# Redesigning a Minibinder, One Substitution at a Time

The target is a Tetracyclin repressor-like C-terminal domain-containing protein from *Planotetraspora silvatica*.

Target sequence: MAGEAVLRKRFEQARDDGSLPEGVEPRVLATYVTALSQGIAVEAASGTPRADLDAMIDLALERLPWE

Starting binder, 82 residues: MTLEEILQALKDDLEELKKSPKSDPTWVKRLIVIIFKFVRNAVDYFYDNEIDTGSAPPAITLKMFQDFLDKMPKLIDEVLSN

Computed backbone of the complex, before any changes:
Amino acid sequence: MAGEAVLRKRFEQARDDGSLPEGVEPRVLATYVTALSQGIAVEAASGTPRADLDAMIDLALERLPWE
Amino acid sequence: MTLEEILQALKDDLEELKKSPKSDPTWVKRLIVIIFKFVRNAVDYFYDNEIDTGSAPPAITLKMFQDFLDKMPKLIDEVLSN
Repeated sequence: MAGEAVLRKRFEQARDDGSLPEGVEPRVLATYVTALSQGIAVEAASGTPRADLDAMIDLALERLPWE
Repeated sequence: MTLEEILQALKDDLEELKKSPKSDPTWVKRLIVIIFKFVRNAVDYFYDNEIDTGSAPPAITLKMFQDFLDKMPKLIDEVLSN
């Protein structure tokens, strides 16, 4: 997935600059964001209610590994 | 919002993030927030215009949505690559 590689590149650069929390792997974070975004598209097209998709996004934002 | 407006909002958010120093410890979190704001806006668009209206079969709607989502990493690369 070319888009995942773009995110990974940016997260790796942030790690090198000291802007990524310890224990957060750039590859894993890029995969997580990409997988959730694609999964939301699949769920929406499959008829999953909008309120559930909004809740998934809210949960992802709430659980980001940042202090 | 129209698809064009959603992309412009993403570009605007990325241009603002670009002004912040990379040493900002919240920089990555802010990028992810921007990404999910884009995704939420896209969900609202596709629900209002394709899914609730039943205008296309689910497989077609999925492809349209995925094609639109693919514009996000390209725009990120464009804006942040200075």

Every structure and every effect on binding described here is computed, a model's reasonable guess and not a laboratory measurement.

## p.Lys29Ile

Provided p.Lys29Ile is present, the binder's hold on the target is predicted to stay as it was. The baseline remains the starting design. Residue 29 sits near the start of the binder's second helix, where the lysine lies against the target's Trp66. Isoleucine keeps that contact and adds one with the target's Leu64. The lysine has no charged partner here in the model, so swapping it for a greasy side chain probably costs little.

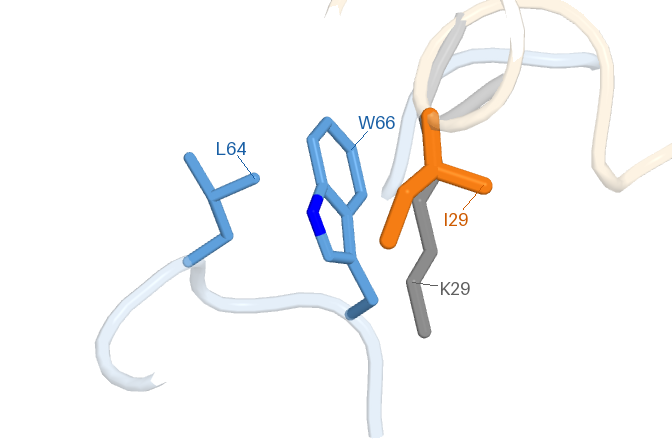
p.Lys29Ile beside the target's Leu64 and Trp66, with the old side chain in gray, the new one in orange and the target's residues in blue. Dashes in these pictures mark polar contacts in a single prediction; the text goes by what most predictions agree on, which may be fewer bonds.

## p.Arg40Pro and p.Ser81Glu

Incorporating p.Arg40Pro together with p.Ser81Glu is predicted to reduce affinity by a large margin, so neither is kept. Arg40, midway along helix 2, forms salt bridges with the target's Asp54 and Asp58 and rests on its Ile57. Proline retains only the Ile57 contact. In helix 3, Ser81 gives up its hydrogen bond to the target's Arg10, and the glutamate that replaces it makes little contact there. Binder residue Asp52 also loses its salt bridge to the target's Arg50. The two substitutions cannot be separated, but proline tends to disrupt a helix, which may account for much of the damage.

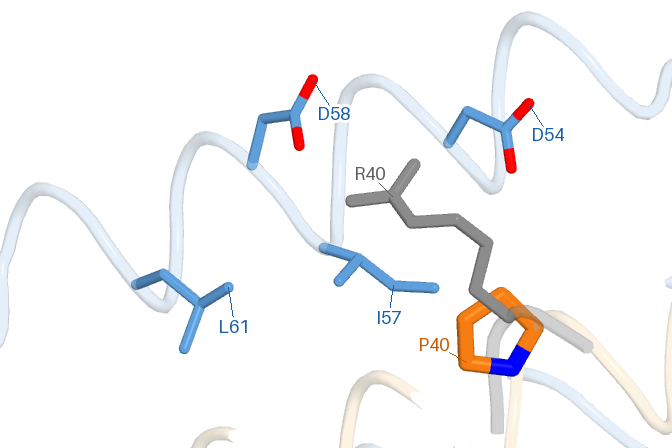
p.Arg40Pro, shown with the target's Asp54, Ile57, Asp58 and Leu61.

## p.Ile35Val and p.Phe36Leu

The predicted affinity of the variant with p.Ile35Val and p.Phe36Leu, set against the baseline, comes out even. The baseline stands. Both residues lie on helix 2. Ile35 packs against the target's Leu7 and Val33, and the shorter valine touches them only lightly. Phe36 reaches the target's Val33, Leu36, Ile57, Ala60 and Leu61, of which leucine keeps Leu36, Ile57 and Leu61. Both newcomers are still hydrophobic, which may be why the pair is tolerated.

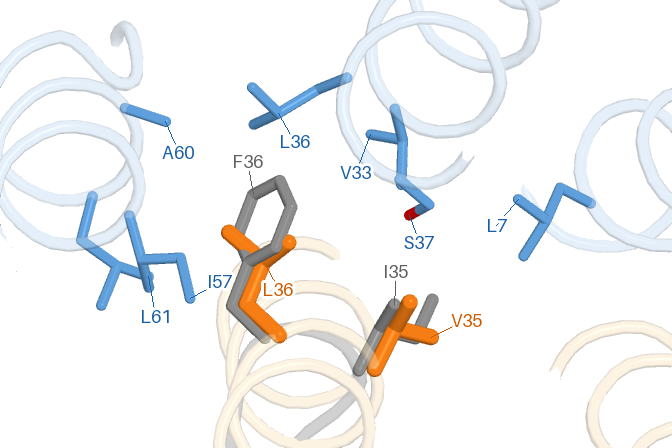
p.Ile35Val and p.Phe36Leu against the target's Leu7, Val33, Leu36, Ile57 and Leu61.

## p.Ser23Asn and p.Pro73Tyr

The variant carrying p.Ser23Asn and p.Pro73Tyr, set against the baseline, is predicted to be a stronger binder of the target. Both substitutions are carried forward in the new baseline. Residue 23 is in the loop before helix 2. Serine makes only slight contact there, whereas with asparagine the binder's backbone hydrogen-bonds to the backbone of the target's Asp17. In helix 3, Pro73 sits on the target's Gly3 and Val6, while Tyr73 packs on Gly3, Leu7 and Thr34. Nearby, binder residue Leu69 now meets the target's Ser37. The larger tyrosine surface may help, but this round cannot divide the gain between the two changes.

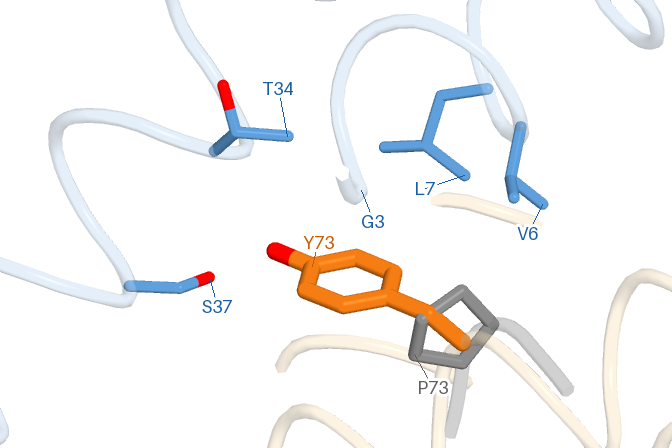
p.Pro73Tyr near the target's Gly3, Val6, Leu7, Thr34 and Ser37.

## p.Trp27Phe and p.Asp70Lys

Together, p.Trp27Phe and p.Asp70Lys make predicted binding no different, and the baseline is unchanged. Trp27, at the start of helix 2, packs on the target's Ala14, and the smaller phenylalanine finds no steady partner. Residue 70 in helix 3 touches nothing on the target, either as aspartate or as lysine. Binder residue Leu31 picks up a contact with the target's Arg10, which may offset the loss at position 27.

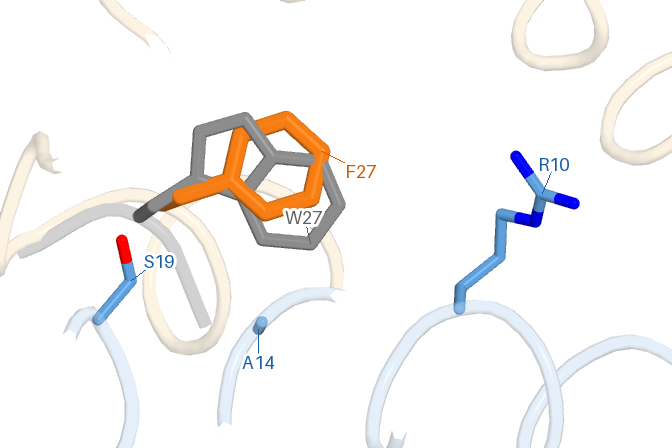
p.Trp27Phe, with the target's Arg10, Ala14 and Ser19 drawn.

## p.Tyr73Thr

In terms of binding the target, p.Tyr73Thr presumably makes the binder on par with the baseline, which keeps its tyrosine. Threonine still packs on the target's Gly3 but is too small to keep the contacts with Leu7 and Thr34. Elsewhere, binder residue Lys29 gains a salt bridge with the target's Glu67, and Gln66 gains a hydrogen bond to the target's Gln38. These new polar contacts may compensate for the lost packing.

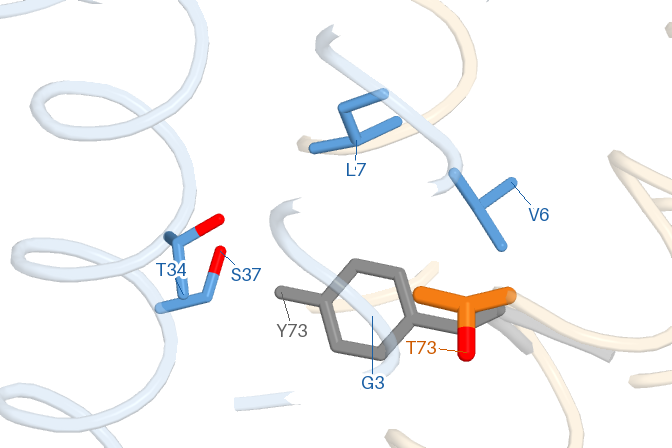
p.Tyr73Thr next to the target's Gly3, Leu7 and Thr34.

## p.Arg40Leu and p.Tyr73Met

Provided p.Arg40Leu and p.Tyr73Met are both present, the binder's grip on the target is expected to hold steady. Neither is adopted. Leu40 loses the salt bridges to the target's Asp54 and Asp58 but packs on its Arg50 and Ile57. Met73 keeps Gly3 and Leu7 and drops Thr34. Binder residue Asp48 also loses its salt bridge with the target's Arg50. Hydrophobic packing may stand in for some of the lost charge pairing, though the contacts alone do not show why the balance comes out level.

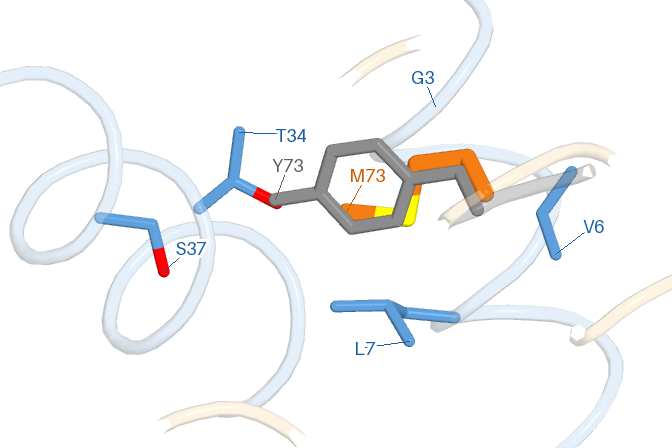
p.Tyr73Met near the target's Gly3, Leu7 and Thr34.

## p.Asp24Asn

Incorporating p.Asp24Asn is predicted not to alter affinity, and the baseline stays put. Residue 24 is in the loop leading into helix 2, and its backbone hydrogen-bonds to the target's Ser19. That bond survives the substitution. Because the backbone makes it, the side chain's loss of charge probably matters little.

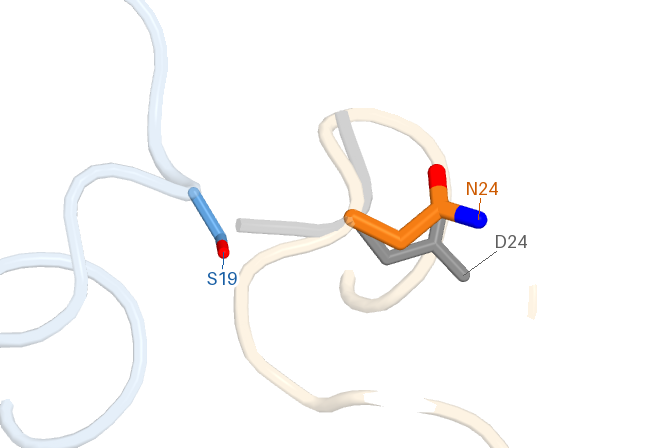
p.Asp24Asn beside the target's Ser19.

## p.Ile51Val

The modelled affinity of the p.Ile51Val variant, set against the baseline, comes out even, so isoleucine remains. Ile51 is near the end of helix 2 and packs on the target's Ala44. Valine, slightly smaller, has only light contact with Ala44 and Gly47. The contact was small to begin with, which may be why trimming it has little effect.

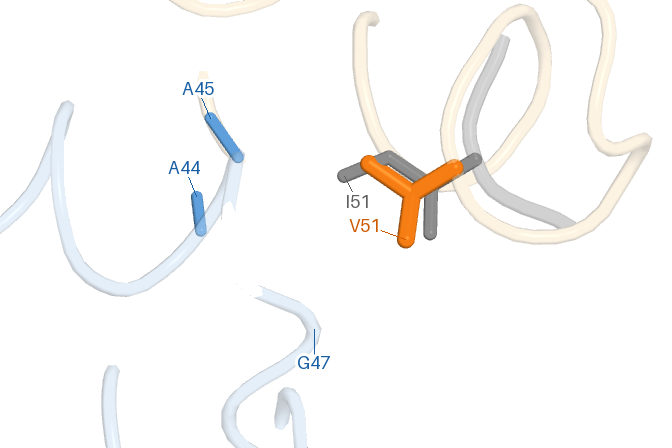
p.Ile51Val, with the target's Ala44, Ala45 and Gly47.

## p.Asn23Glu and p.Val28Thr

The variant with p.Asn23Glu and p.Val28Thr, set against the baseline, is predicted to be an equivalent binder of the target. Neither change is kept. Glu23 loses the backbone hydrogen bond to the target's Asp17 and makes only glancing contact there. On helix 2, Thr28 packs on the same target residues as Val28 did: Phe11, Leu20 and Trp66. Threonine is close to valine in size, which probably helps it fit. As the two came together, a small cost at one position could be hidden by the other.

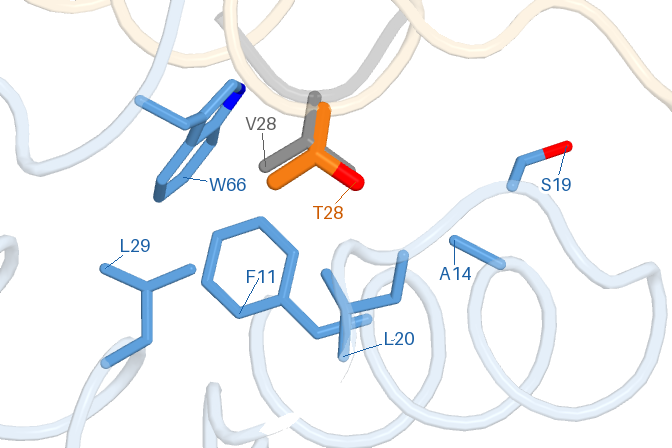
p.Val28Thr among the target's Phe11, Leu20 and Trp66.

## p.Tyr73Gln

On its own, p.Tyr73Gln makes predicted binding weaker, and the baseline keeps Tyr73. Glutamine holds on to the target's Gly3 but loses Leu7 and Thr34. Threonine at this position lost the same contacts without a predicted penalty, so those losses cannot be the whole story. One difference is that the salt bridge between binder Lys29 and target Glu67, seen with threonine, does not appear here. Whether that is enough to explain the result is unclear.

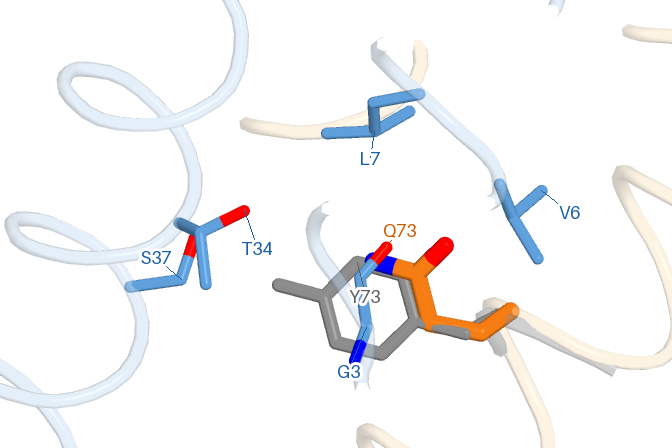
p.Tyr73Gln near the target's Gly3, Leu7 and Thr34.

## p.Phe36Tyr

In terms of binding the target, p.Phe36Tyr presumably makes the binder on par with the baseline, which is left as it is. Tyrosine keeps packing on the target's Leu36, Ile57 and Leu61 while losing Val33 and Ala60. It retains the aromatic ring, so most of the hydrophobic surface is probably preserved despite the added hydroxyl.

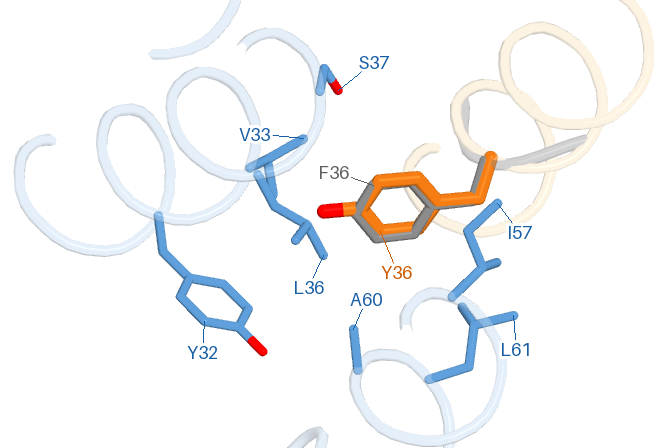
p.Phe36Tyr against the target's Val33, Leu36, Ile57, Ala60 and Leu61.

## p.Leu80Phe

Provided p.Leu80Phe is present, the binder's hold on the target is predicted to tighten. The substitution is carried forward, joining Asn23 and Tyr73 in the new baseline. Residue 80 lies near the end of helix 3. Leu80 packs on the target's Arg10 and also hydrogen-bonds to it through its backbone. Phe80 gives up that bond but keeps the packing, and binder residues Leu31 and Ile76 now pack on Arg10 too. An aromatic ring is a good neighbor for a positively charged arginine, which may contribute to the gain.

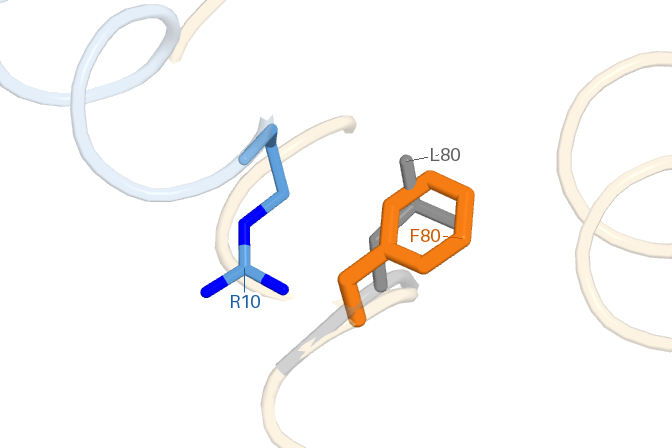
p.Leu80Phe at the target's Arg10.

## p.Phe36Ile

Incorporating p.Phe36Ile is predicted to reduce affinity, so Phe36 stays. Isoleucine still packs on the target's Leu36 and Leu61 but loses Val33 and Ile57. Leucine and tyrosine at this position both kept Ile57 and held level, so the loss of that contact is a plausible reason for the drop.

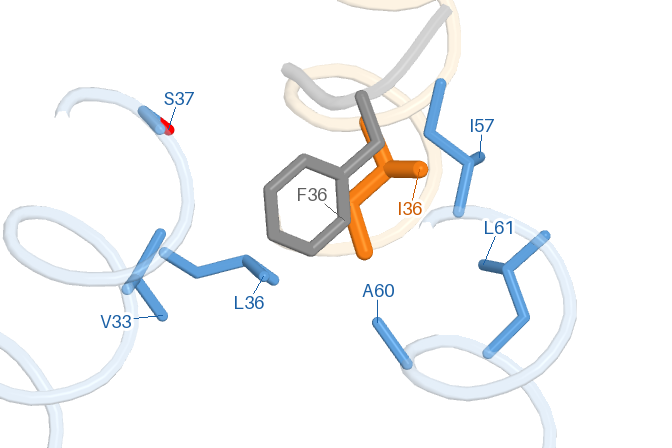
p.Phe36Ile with the target's Val33, Leu36, Ile57 and Leu61.

## p.Asp77Trp

The predicted affinity of the p.Asp77Trp variant, set against the baseline, comes out even, and the aspartate is retained. In helix 3, Asp77 packs on the target's Val6 and forms a salt bridge with its Lys9. Tryptophan keeps only the Val6 contact. Its large hydrophobic surface may make up for the lost charge pair.

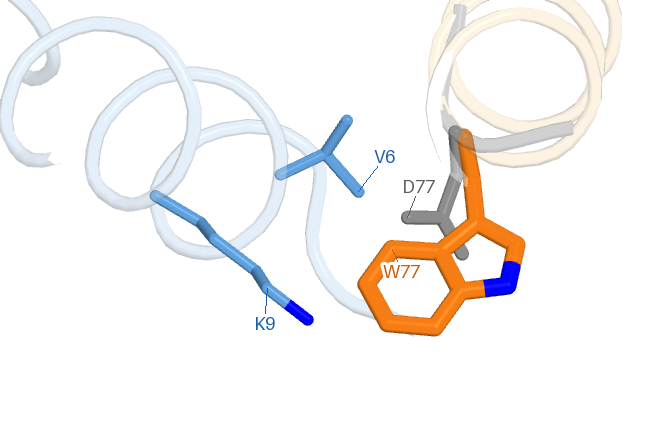
p.Asp77Trp beside the target's Val6 and Lys9.

## p.Tyr47Phe

The p.Tyr47Phe variant, set against the baseline, is predicted to be an equivalent binder of the target, and it is not adopted. Tyr47, toward the end of helix 2, uses its side chain to hydrogen-bond to the backbone of the target's Gly47 and Thr48, and it packs on Arg50. Phenylalanine cannot make those bonds, but it keeps Arg50 and adds packing on Ala44 and Leu53. That extra packing probably offsets the lost polar contacts.

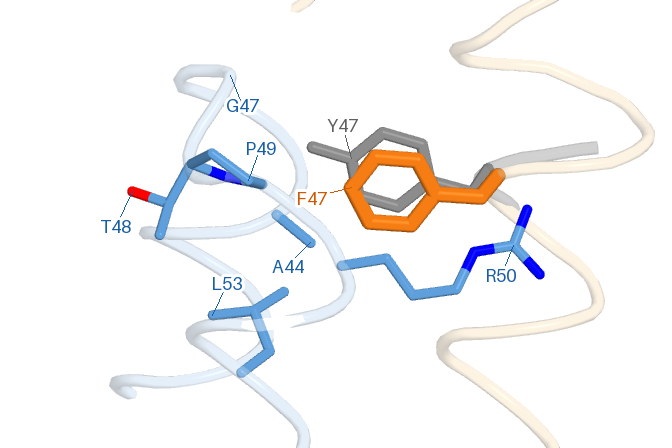
p.Tyr47Phe near the target's Ala44, Gly47, Thr48, Arg50 and Leu53.

## The best design

The overall best is the starting design plus p.Ser23Asn, p.Pro73Tyr and p.Leu80Phe. It is predicted to bind far better than the start, and its modelled interface is confident.

Final binder: MTLEEILQALKDDLEELKKSPKNDPTWVKRLIVIIFKFVRNAVDYFYDNEIDTGSAPPAITLKMFQDFLDKMYKLIDEVFSN

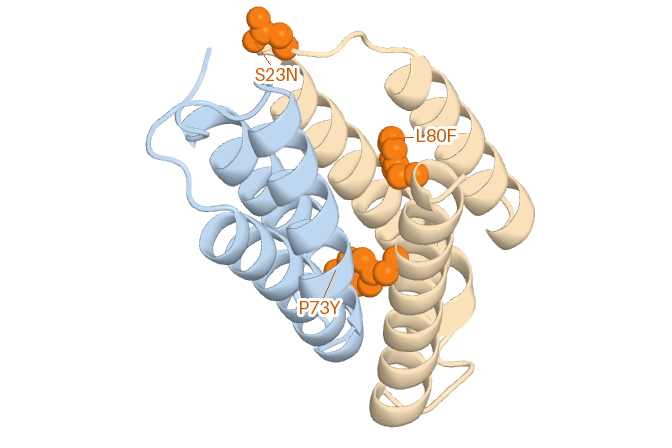
The whole final complex, with the target in pale blue, the binder in pale orange and the side chains that differ from the start as orange spheres.

## What this target wants from a binder

The predictions favor a hydrophobic stripe along helix 2. Val28, Ile32 and Phe36 cover a greasy patch that includes the target's Phe11, Val33, Ile57 and Trp66. Position 36 needs a side chain that reaches Ile57: phenylalanine and tyrosine do, leucine appears to suffice, and isoleucine is best avoided. Position 28 seems to accept threonine, though that was seen only alongside another change.

Around this stripe, charges should match. Arg40 faces the target's Asp54 and Asp58, while Asp44 and Asp48 face its Arg50. Leucine at position 40 held level in combination with Met73, so the arginine may not be essential. Proline in the middle of this helix is a poor bet, although its large predicted penalty was shared with Glu81.

On helix 3, the predictions favor an aromatic side chain at position 80, against the target's Arg10. Tyrosine at 73 arrived as part of an improved pair. Threonine matches it, methionine does so alongside Leu40, and glutamine should be avoided. In the loop, Asn23 came with Tyr73, so its own value remains open, and position 24 contacts the target through its backbone, leaving its side chain some freedom.